Designing a nanobody against a bacterial nucleotidyltransferase domain-containing protein

The target is a bacterial nucleotidyltransferase domain-containing protein: MNANVLTKATDILKKAGCTEVYLFGSQATGHAHANSDVDLGVFGLSPSLFFRTHFELENALNMKVDLVDFDYERSFYEMLNSIGELKKIG

The starting nanobody, numbered sequentially like the target, is: QLQLVESGGGLVQAGGSLRLSCTASGSASYMGWFRQGPGKEREFVASIRVSSGETYYVDSVKGRFTISRDNAKNTLYLQMNSLKSEDTAVYYCAALSYTDYKTKYHWGKGTRVTVSS

Predicted starting complex, target first:
Amino acid sequence: MNANVLTKATDILKKAGCTEVYLFGSQATGHAHANSDVDLGVFGLSPSLFFRTHFELENALNMKVDLVDFDYERSFYEMLNSIGELKKIG
Amino acid sequence: QLQLVESGGGLVQAGGSLRLSCTASGSASYMGWFRQGPGKEREFVASIRVSSGETYYVDSVKGRFTISRDNAKNTLYLQMNSLKSEDTAVYYCAALSYTDYKTKYHWGKGTRVTVSS
Repeated sequence: MNANVLTKATDILKKAGCTEVYLFGSQATGHAHANSDVDLGVFGLSPSLFFRTHFELENALNMKVDLVDFDYERSFYEMLNSIGELKKIG
Repeated sequence: QLQLVESGGGLVQAGGSLRLSCTASGSASYMGWFRQGPGKEREFVASIRVSSGETYYVDSVKGRFTISRDNAKNTLYLQMNSLKSEDTAVYYCAALSYTDYKTKYHWGKGTRVTVSS
């Protein structure tokens, strides 16, 4: 996945109100393949904006996106952080 | 295999009302309505978070459209009032499943709404 995709994703998420943006999964480890999903985790996204923001991401990136709201999935964030599998991108 | 079936589209005069329905074959975390007007990209209209009932609307429909859901019937509604010609579009029901930190989008086939002046 190229840096332009990450910049576009971060811009969309920051515009939606996110305070922190993280990449995880195969894209974060650098072993992504052509059909790999983009796994993104965020803080600060209003729950009411989740559906619209997810649609906007997939439309803009033309890629499958898994979006996790870390404000609601705090234990998942802590687990990923503890094993070093998060990369902050915004 | 979440399936979504829309109904309720049709021809209506400006200022009129229509109610769209969407029946889902299973559960989802979010449900919503999107639309695609002539020569335009598909755009978000409204959504509801199934667990809380919390709603969100694009500004152009706020105050005119109401999204709601009947949990017992697993049916999503869009009440469209004060319709304008700019509301002419194919309206798509959509659902977002969220399981094990994976998200998956499901789309209906769409129902056509034409608003004549």

All structures and binding outcomes here are computed, not measured.

Step 1. S47L/Y101V makes the nanobody far less likely to bind, by the model. In the starting design, binder S47 rests against target F51, while Y101, in the CDR3 loop, lies against target V68, E73 and F76. The variant has no reliable placement. Leucine may crowd F51, or valine may fall short of the tyrosine's partners. The starting design remains the current lead.

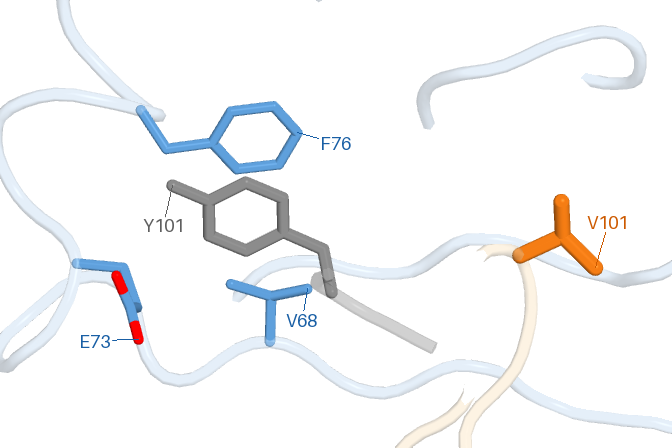
Y101V is overlaid on the earlier pose beside target V68, E73 and F76, with the old side chain gray, the new one orange and target residues blue. These views use one predicted model apiece and draw its polar contacts as dashes; the text goes by what most predictions agree on, which may be fewer bonds.

Step 2. Y30W/L96W underperforms badly in silico. Binder Y30 and L96 both touch F50 and F51 on a target helix, and L96 also reaches H54. With two tryptophans, the model finds no convincing complex. These aromatic target residues suit hydrophobic partners, but there may be no room for so much extra bulk.

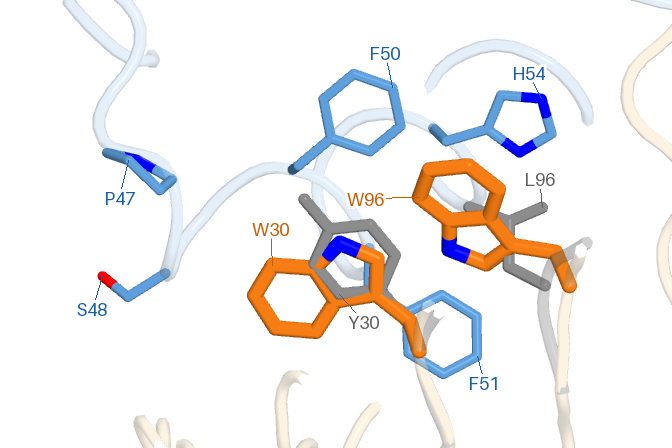
Y30W/L96W is overlaid on the earlier pose near target P47, S48, F50, F51 and H54.

Step 3. Y101R/K102L is predicted to be very harmful. The pair puts a charge where binder Y101 meets target V68 and F76, and removes the amine that lets binder K102 form a salt bridge with target D66. Either change could be costly, and the new pose is too uncertain to separate them.

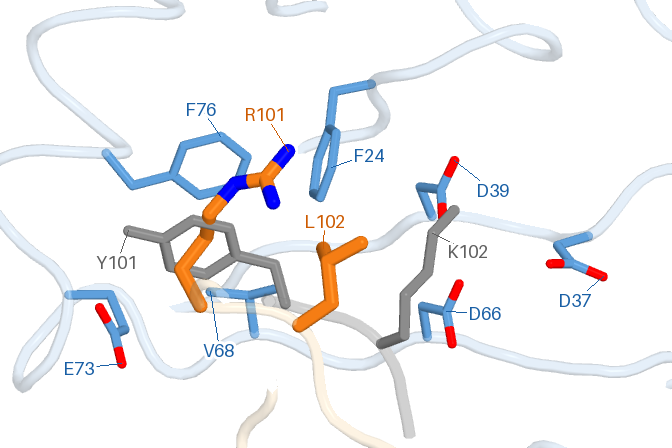
Y101R/K102L is shown with target residues including D66, V68, E73 and F76.

Step 4. With Y56W/T103I, the model rates binding as much less likely. Binder Y56 touches target S48 and L49 and hydrogen-bonds to R52. Binder T103 nestles against target F50 and H54, hydrogen-bonding to H54 and along K64 to D66. Both substitutions remove a hydroxyl and add bulk, and no dependable pose emerges.

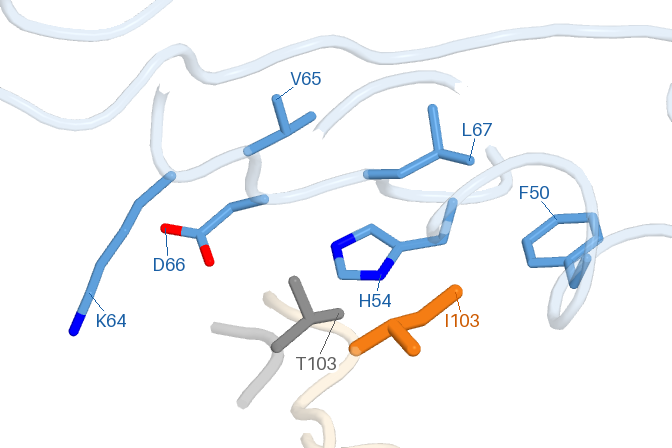
T103I is shown beside target F50, H54 and K64 to L67.

Step 5. T103N alone underperforms by a wide margin in silico. The backbone of binder T103 hydrogen-bonds to target K64 and D66, at the edge of a strand, while its side chain meets the helix. Asparagine is also polar, yet the binder can no longer be placed with confidence. This suggests that threonine's compact, branched shape matters here.

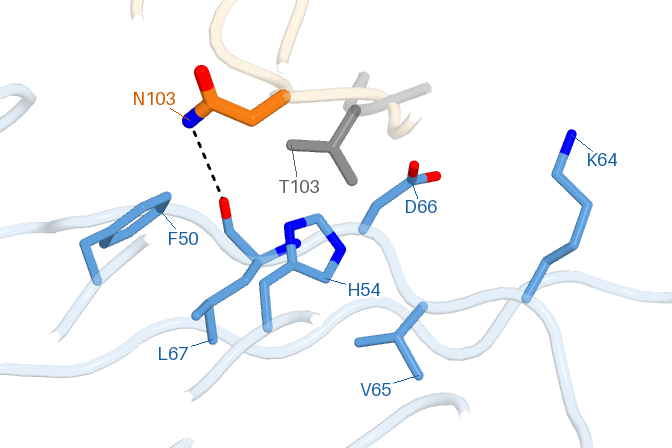
T103N appears with target F50, H54 and K64 to L67.

Step 6. Y56D is predicted to be helpful. Binder position 56, at the end of CDR2, gives up contact with target S48 and L49 and exchanges a hydrogen bond to R52 for a salt bridge. The backbone of binder Y57 also bonds to R52, and binder Y30 and F44 gain contacts, while R42 loses target F55 and T103 loses a bond to target D66. Charge pairing probably outweighs the lost packing. This variant becomes the current lead.

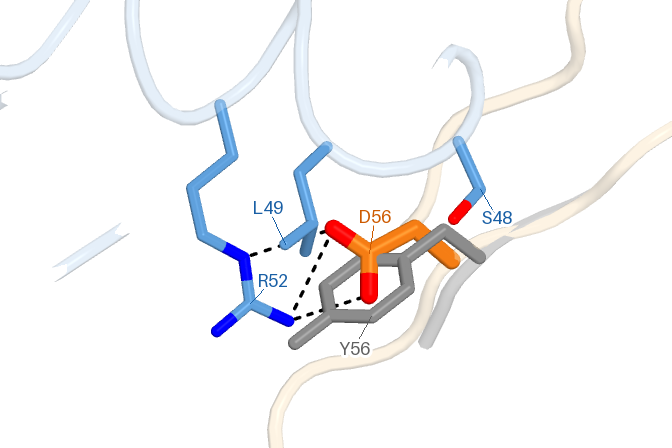
Y56D is shown with target S48, L49 and R52.

Step 7. G32V/T103Y leaves the design far less likely to bind than the current lead, by the model. Binder G32 only grazes target F51, and T103 sits between the target's helix and strand. The variant yields no trustworthy pose. A tyrosine ring may be too large for the threonine's site, though the added valine could also interfere.

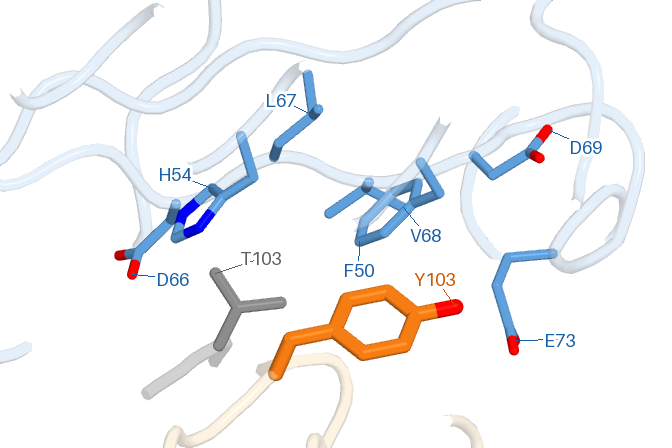
T103Y is shown among target F50, H54, D66 to D69 and E73.

Step 8. The prediction for Y98N/Y101V is strongly harmful. Binder Y98 leans on target E73, next to the patch that Y101 covers. Without these two rings, the model cannot settle on a complex. Every variant lacking Y101 has fared poorly, which hints that its ring matters, but each also carries a second substitution.

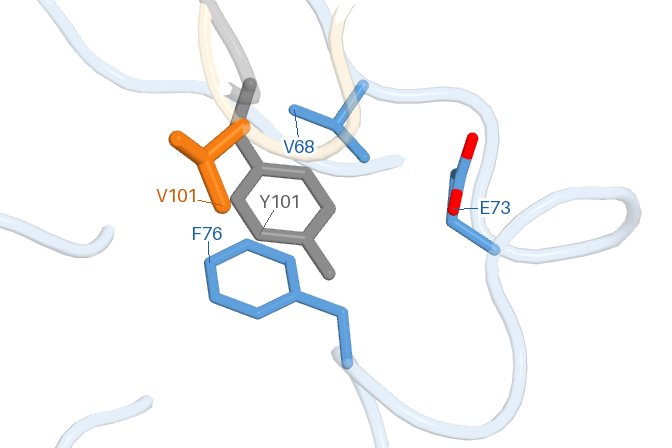
Y101V appears beside target V68, E73 and F76.

Step 9. R49V/Y105R greatly outperforms the current lead in silico. Binder V49 keeps the contact that arginine made with target P47, and a small hydrophobic group plausibly suits that proline ring better. Binder R105, like the tyrosine, touches target F55 and bonds to the F51 backbone, but it trades packing against F51 and H54 for a hydrogen bond to H54. Binder T103 loses its own bond to H54. Neither substitution can be credited alone, and both are carried forward.

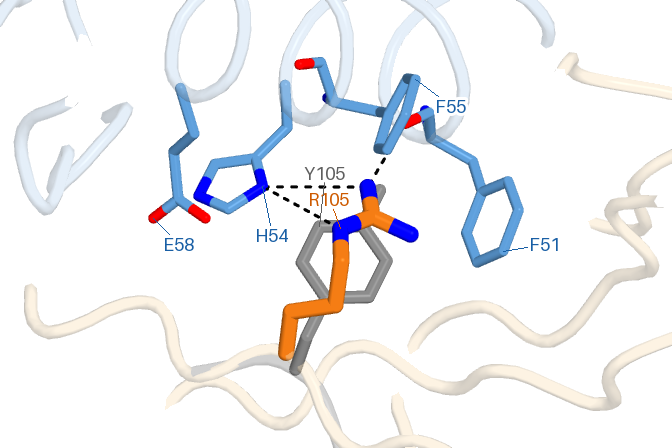
Y105R is shown with target F51, H54, F55 and E58.

Step 10. A95I/R105W makes binding more likely, by the model. Binder W105 spreads across target F51, H54 and F55 and still hydrogen-bonds to H54, as an indole offers both a broad face and an NH donor. Binder T103 regains contact with target F50 and its bond to H54. Binder A95 only brushed target F51, and I95 has no consistent partner, so tryptophan is the likelier contributor. Both substitutions join the current lead.

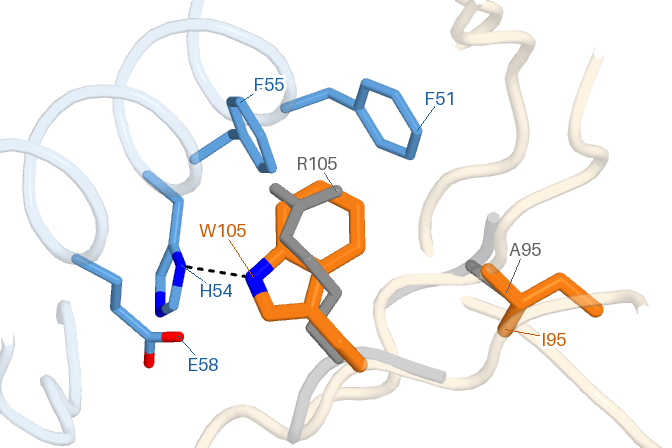
A95I/R105W is shown with target F51, H54, F55 and E58.

Step 11. V49A/A94G is predicted to do substantial harm. Alanine at binder position 49 hardly reaches target P47, while position 94 stays at the fringe of target F51. A new contact between binder E54 and target S48 does not compensate. The lost proline packing is a plausible cause, although glycine could also loosen the base of CDR3.

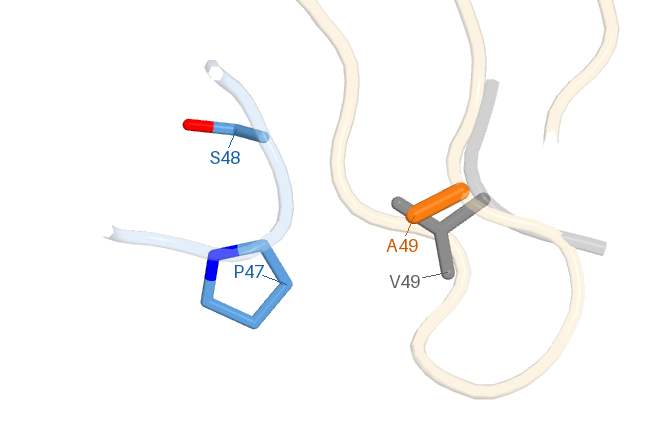
V49A is shown next to target P47 and S48.

Step 12. Y30F/I95A is predicted to be harmless but brings no gain, so the current lead stays. Binder F30 covers target F50 and F51 as tyrosine did, suggesting that the hydroxyl is dispensable. The restored A95 makes only glancing contact with F51. Unless the two effects cancel, isoleucine adds little, which supports W105 as the source of the gain in step 10.

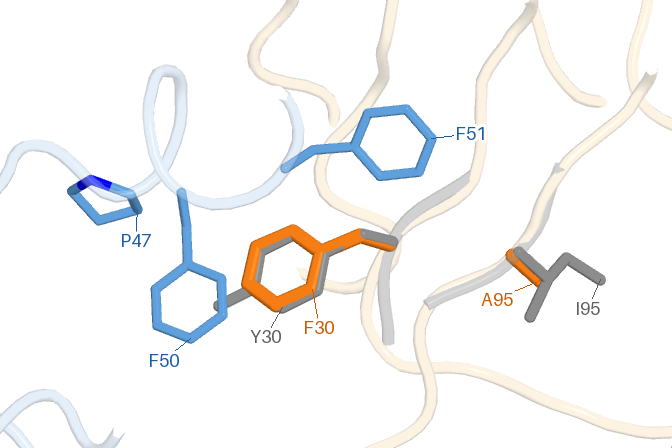
Y30F/I95A appears with target P47, F50 and F51.

Step 13. Y30F/V49L underperforms in silico. Binder F30 again meets target F50 and F51, and L49 still touches target P47, though binder T103 loses a bond to the target L67 backbone. Since Y30F was tolerated in step 12, suspicion falls on leucine. It may fit less neatly than valine, but the local contacts do not show why.

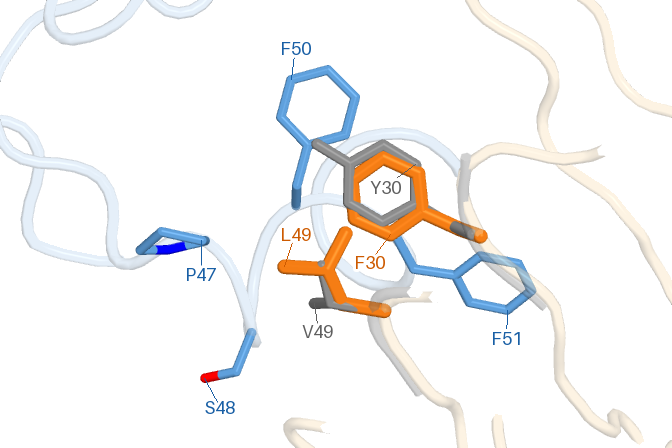
Y30F/V49L appears with target P47, S48, F50 and F51.

Step 14. A94Y/T103N is much less likely to bind, by the model. Binder Y94 now reaches target F51 and F55, which alanine could scarcely do. However, N103 keeps only a backbone bond to target D66 out of the threonine's whole network, and binder F34 loses target F51. The result agrees with step 5, though the tyrosine may also disturb its neighbors.

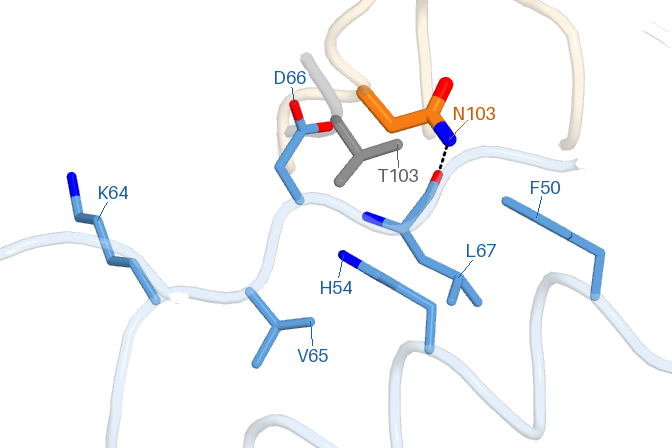
T103N is shown against target F50, H54 and K64 to L67.

Step 15. D56Y/Y98I is predicted to be harmful. Tyrosine at binder position 56 recovers target S48 and L49 but replaces the R52 salt bridge with a hydrogen bond. Binder I98 contacts target F50, whereas Y98 touched and hydrogen-bonded to target E73. Undoing step 6 probably explains at least part of the decline.

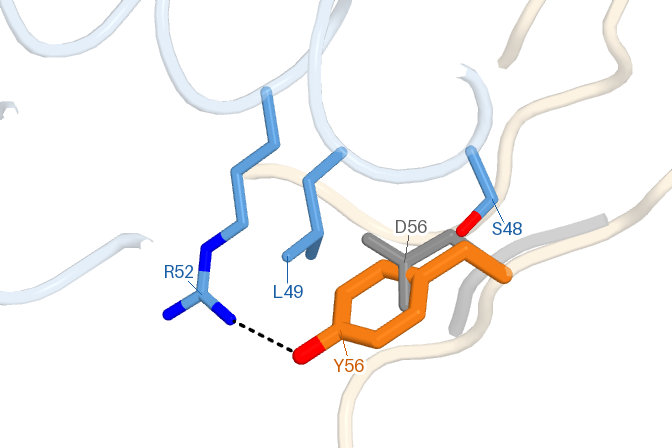
D56Y is shown with target S48, L49 and R52.

Step 16. In silico, D56R/T103A severely underperforms the current lead. Binder R56 engages target S48 and L49, but the salt bridge is gone and a positive charge now lies near target R52. Binder A103 is left with faint contact to target H54 and D66, without the threonine's hydrogen bonds. Even the backbone bonds disappear, suggesting that the threonine side chain helps hold the loop against the strand.

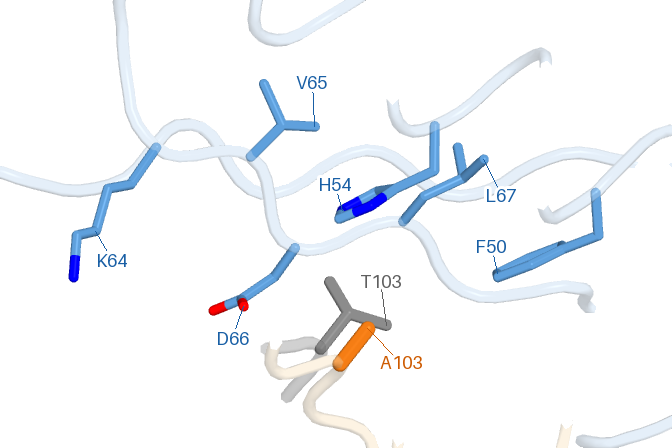
T103A is shown beside target F50, H54 and K64 to L67.

Step 17. Y98V/W105V is about as likely to bind as the current lead, by the model, and is not adopted. Binder V98 loses target E73, and V105 retains only target F51. Binder T103 also loses its contact with target F50 and its bond to H54. In exchange, binder A94 meets target F51 and K102 gains a salt bridge to target D37. These gains may offset the losses, but the contacts do not fully explain such tolerance.

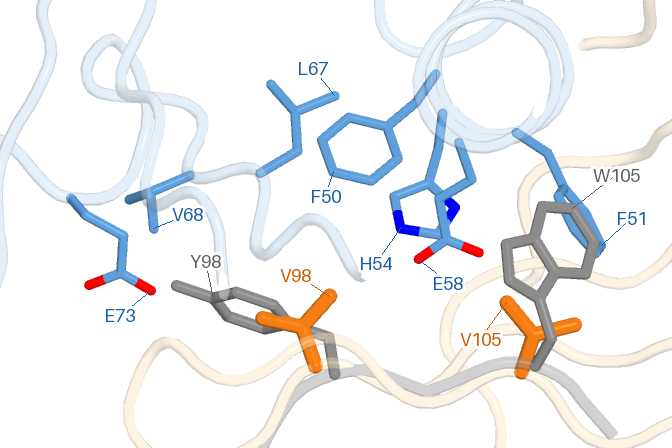
Y98V/W105V is shown with target residues including F50, F51, H54 and E73.

Step 18. G32F/W105F is predicted to be highly damaging. The binder shifts on the target: F105 touches target F50, F51 and H54 but not F55, and binder Y30 leaves F50 and F51 for target P47, D69 and Y72. Binder position 32 now skims P47 instead of F51. Since even valine was tolerated at 105 in step 17, the bulky replacement for glycine is the likelier cause.

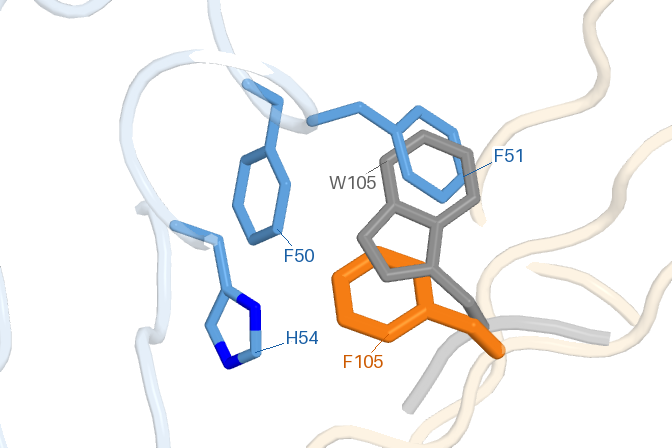
W105F is shown near target F50, F51 and H54, with the old binder overlaid on the new pose.

Step 19. S47E makes binding less likely, by the model. Binder E47 keeps the serine's contact with target F51 and adds a hydrogen bond to the R52 backbone. The contacts alone do not explain the decline. Stripping water from a carboxylate beside an aromatic ring may cost more than the new bond returns, and the substitution is dropped.

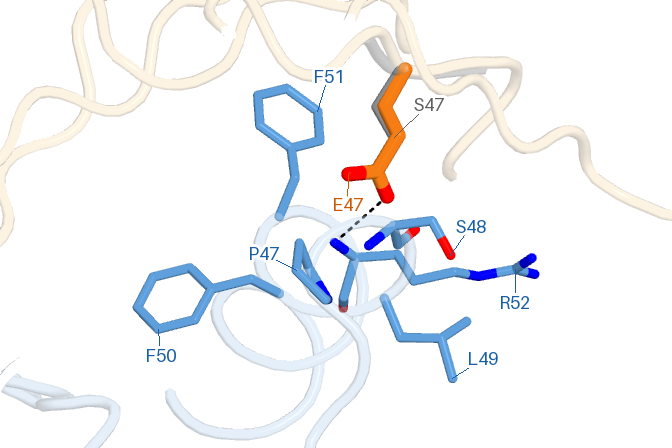
S47E is shown alongside target P47 to R52.

The best design overall is the lead from step 10, which carries R49V/Y56D/A95I/Y105W. It far outperforms the starting nanobody in silico, and its interface is predicted with confidence.

Its sequence is: QLQLVESGGGLVQAGGSLRLSCTASGSASYMGWFRQGPGKEREFVASIVVSSGETDYVDSVKGRFTISRDNAKNTLYLQMNSLKSEDTAVYYCAILSYTDYKTKWHWGKGTRVTVSS

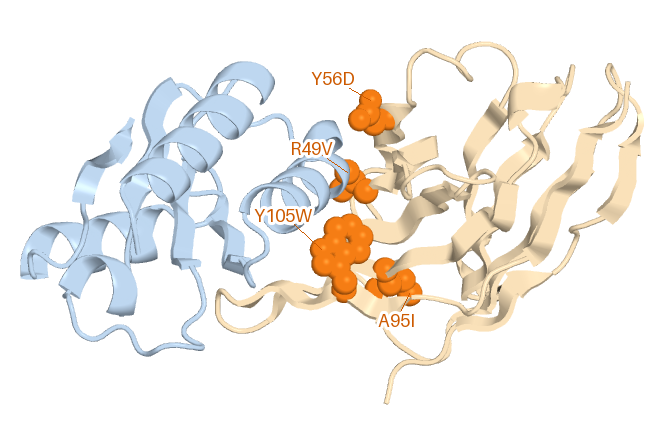
The whole final complex is shown with the target pale blue, the binder pale orange and the side chains that differ from the start as orange spheres.

The predictions favor a binder that covers the target's aromatic helix face of F50, F51, H54 and F55 with hydrophobic side chains. Binder Y30, F34, F44, L96, W105 and W107 provide that cover. Phenylalanine appears acceptable at 30, and 95 takes alanine or isoleucine. Tryptophan suits 105, although valine is tolerated there together with Y98V. Near the start of the helix, the model prefers aspartate at binder 56 to pair with target R52, and apparently valine at 49 against target P47.

Along the target strand, the predictions favor keeping binder T103, whose backbone bonds to the strand edge, since every variant replacing it fares much worse. They also support keeping a positive K102 opposite target D66 and an aromatic Y101 over target V68, E73 and F76, though that evidence comes from paired substitutions. The changes to avoid are replacing T103, putting glutamate at 47 and, with less certainty, adding bulk at 32 or at 30 and 96 together, trimming 49 and 94 together, or placing a positive charge at 56.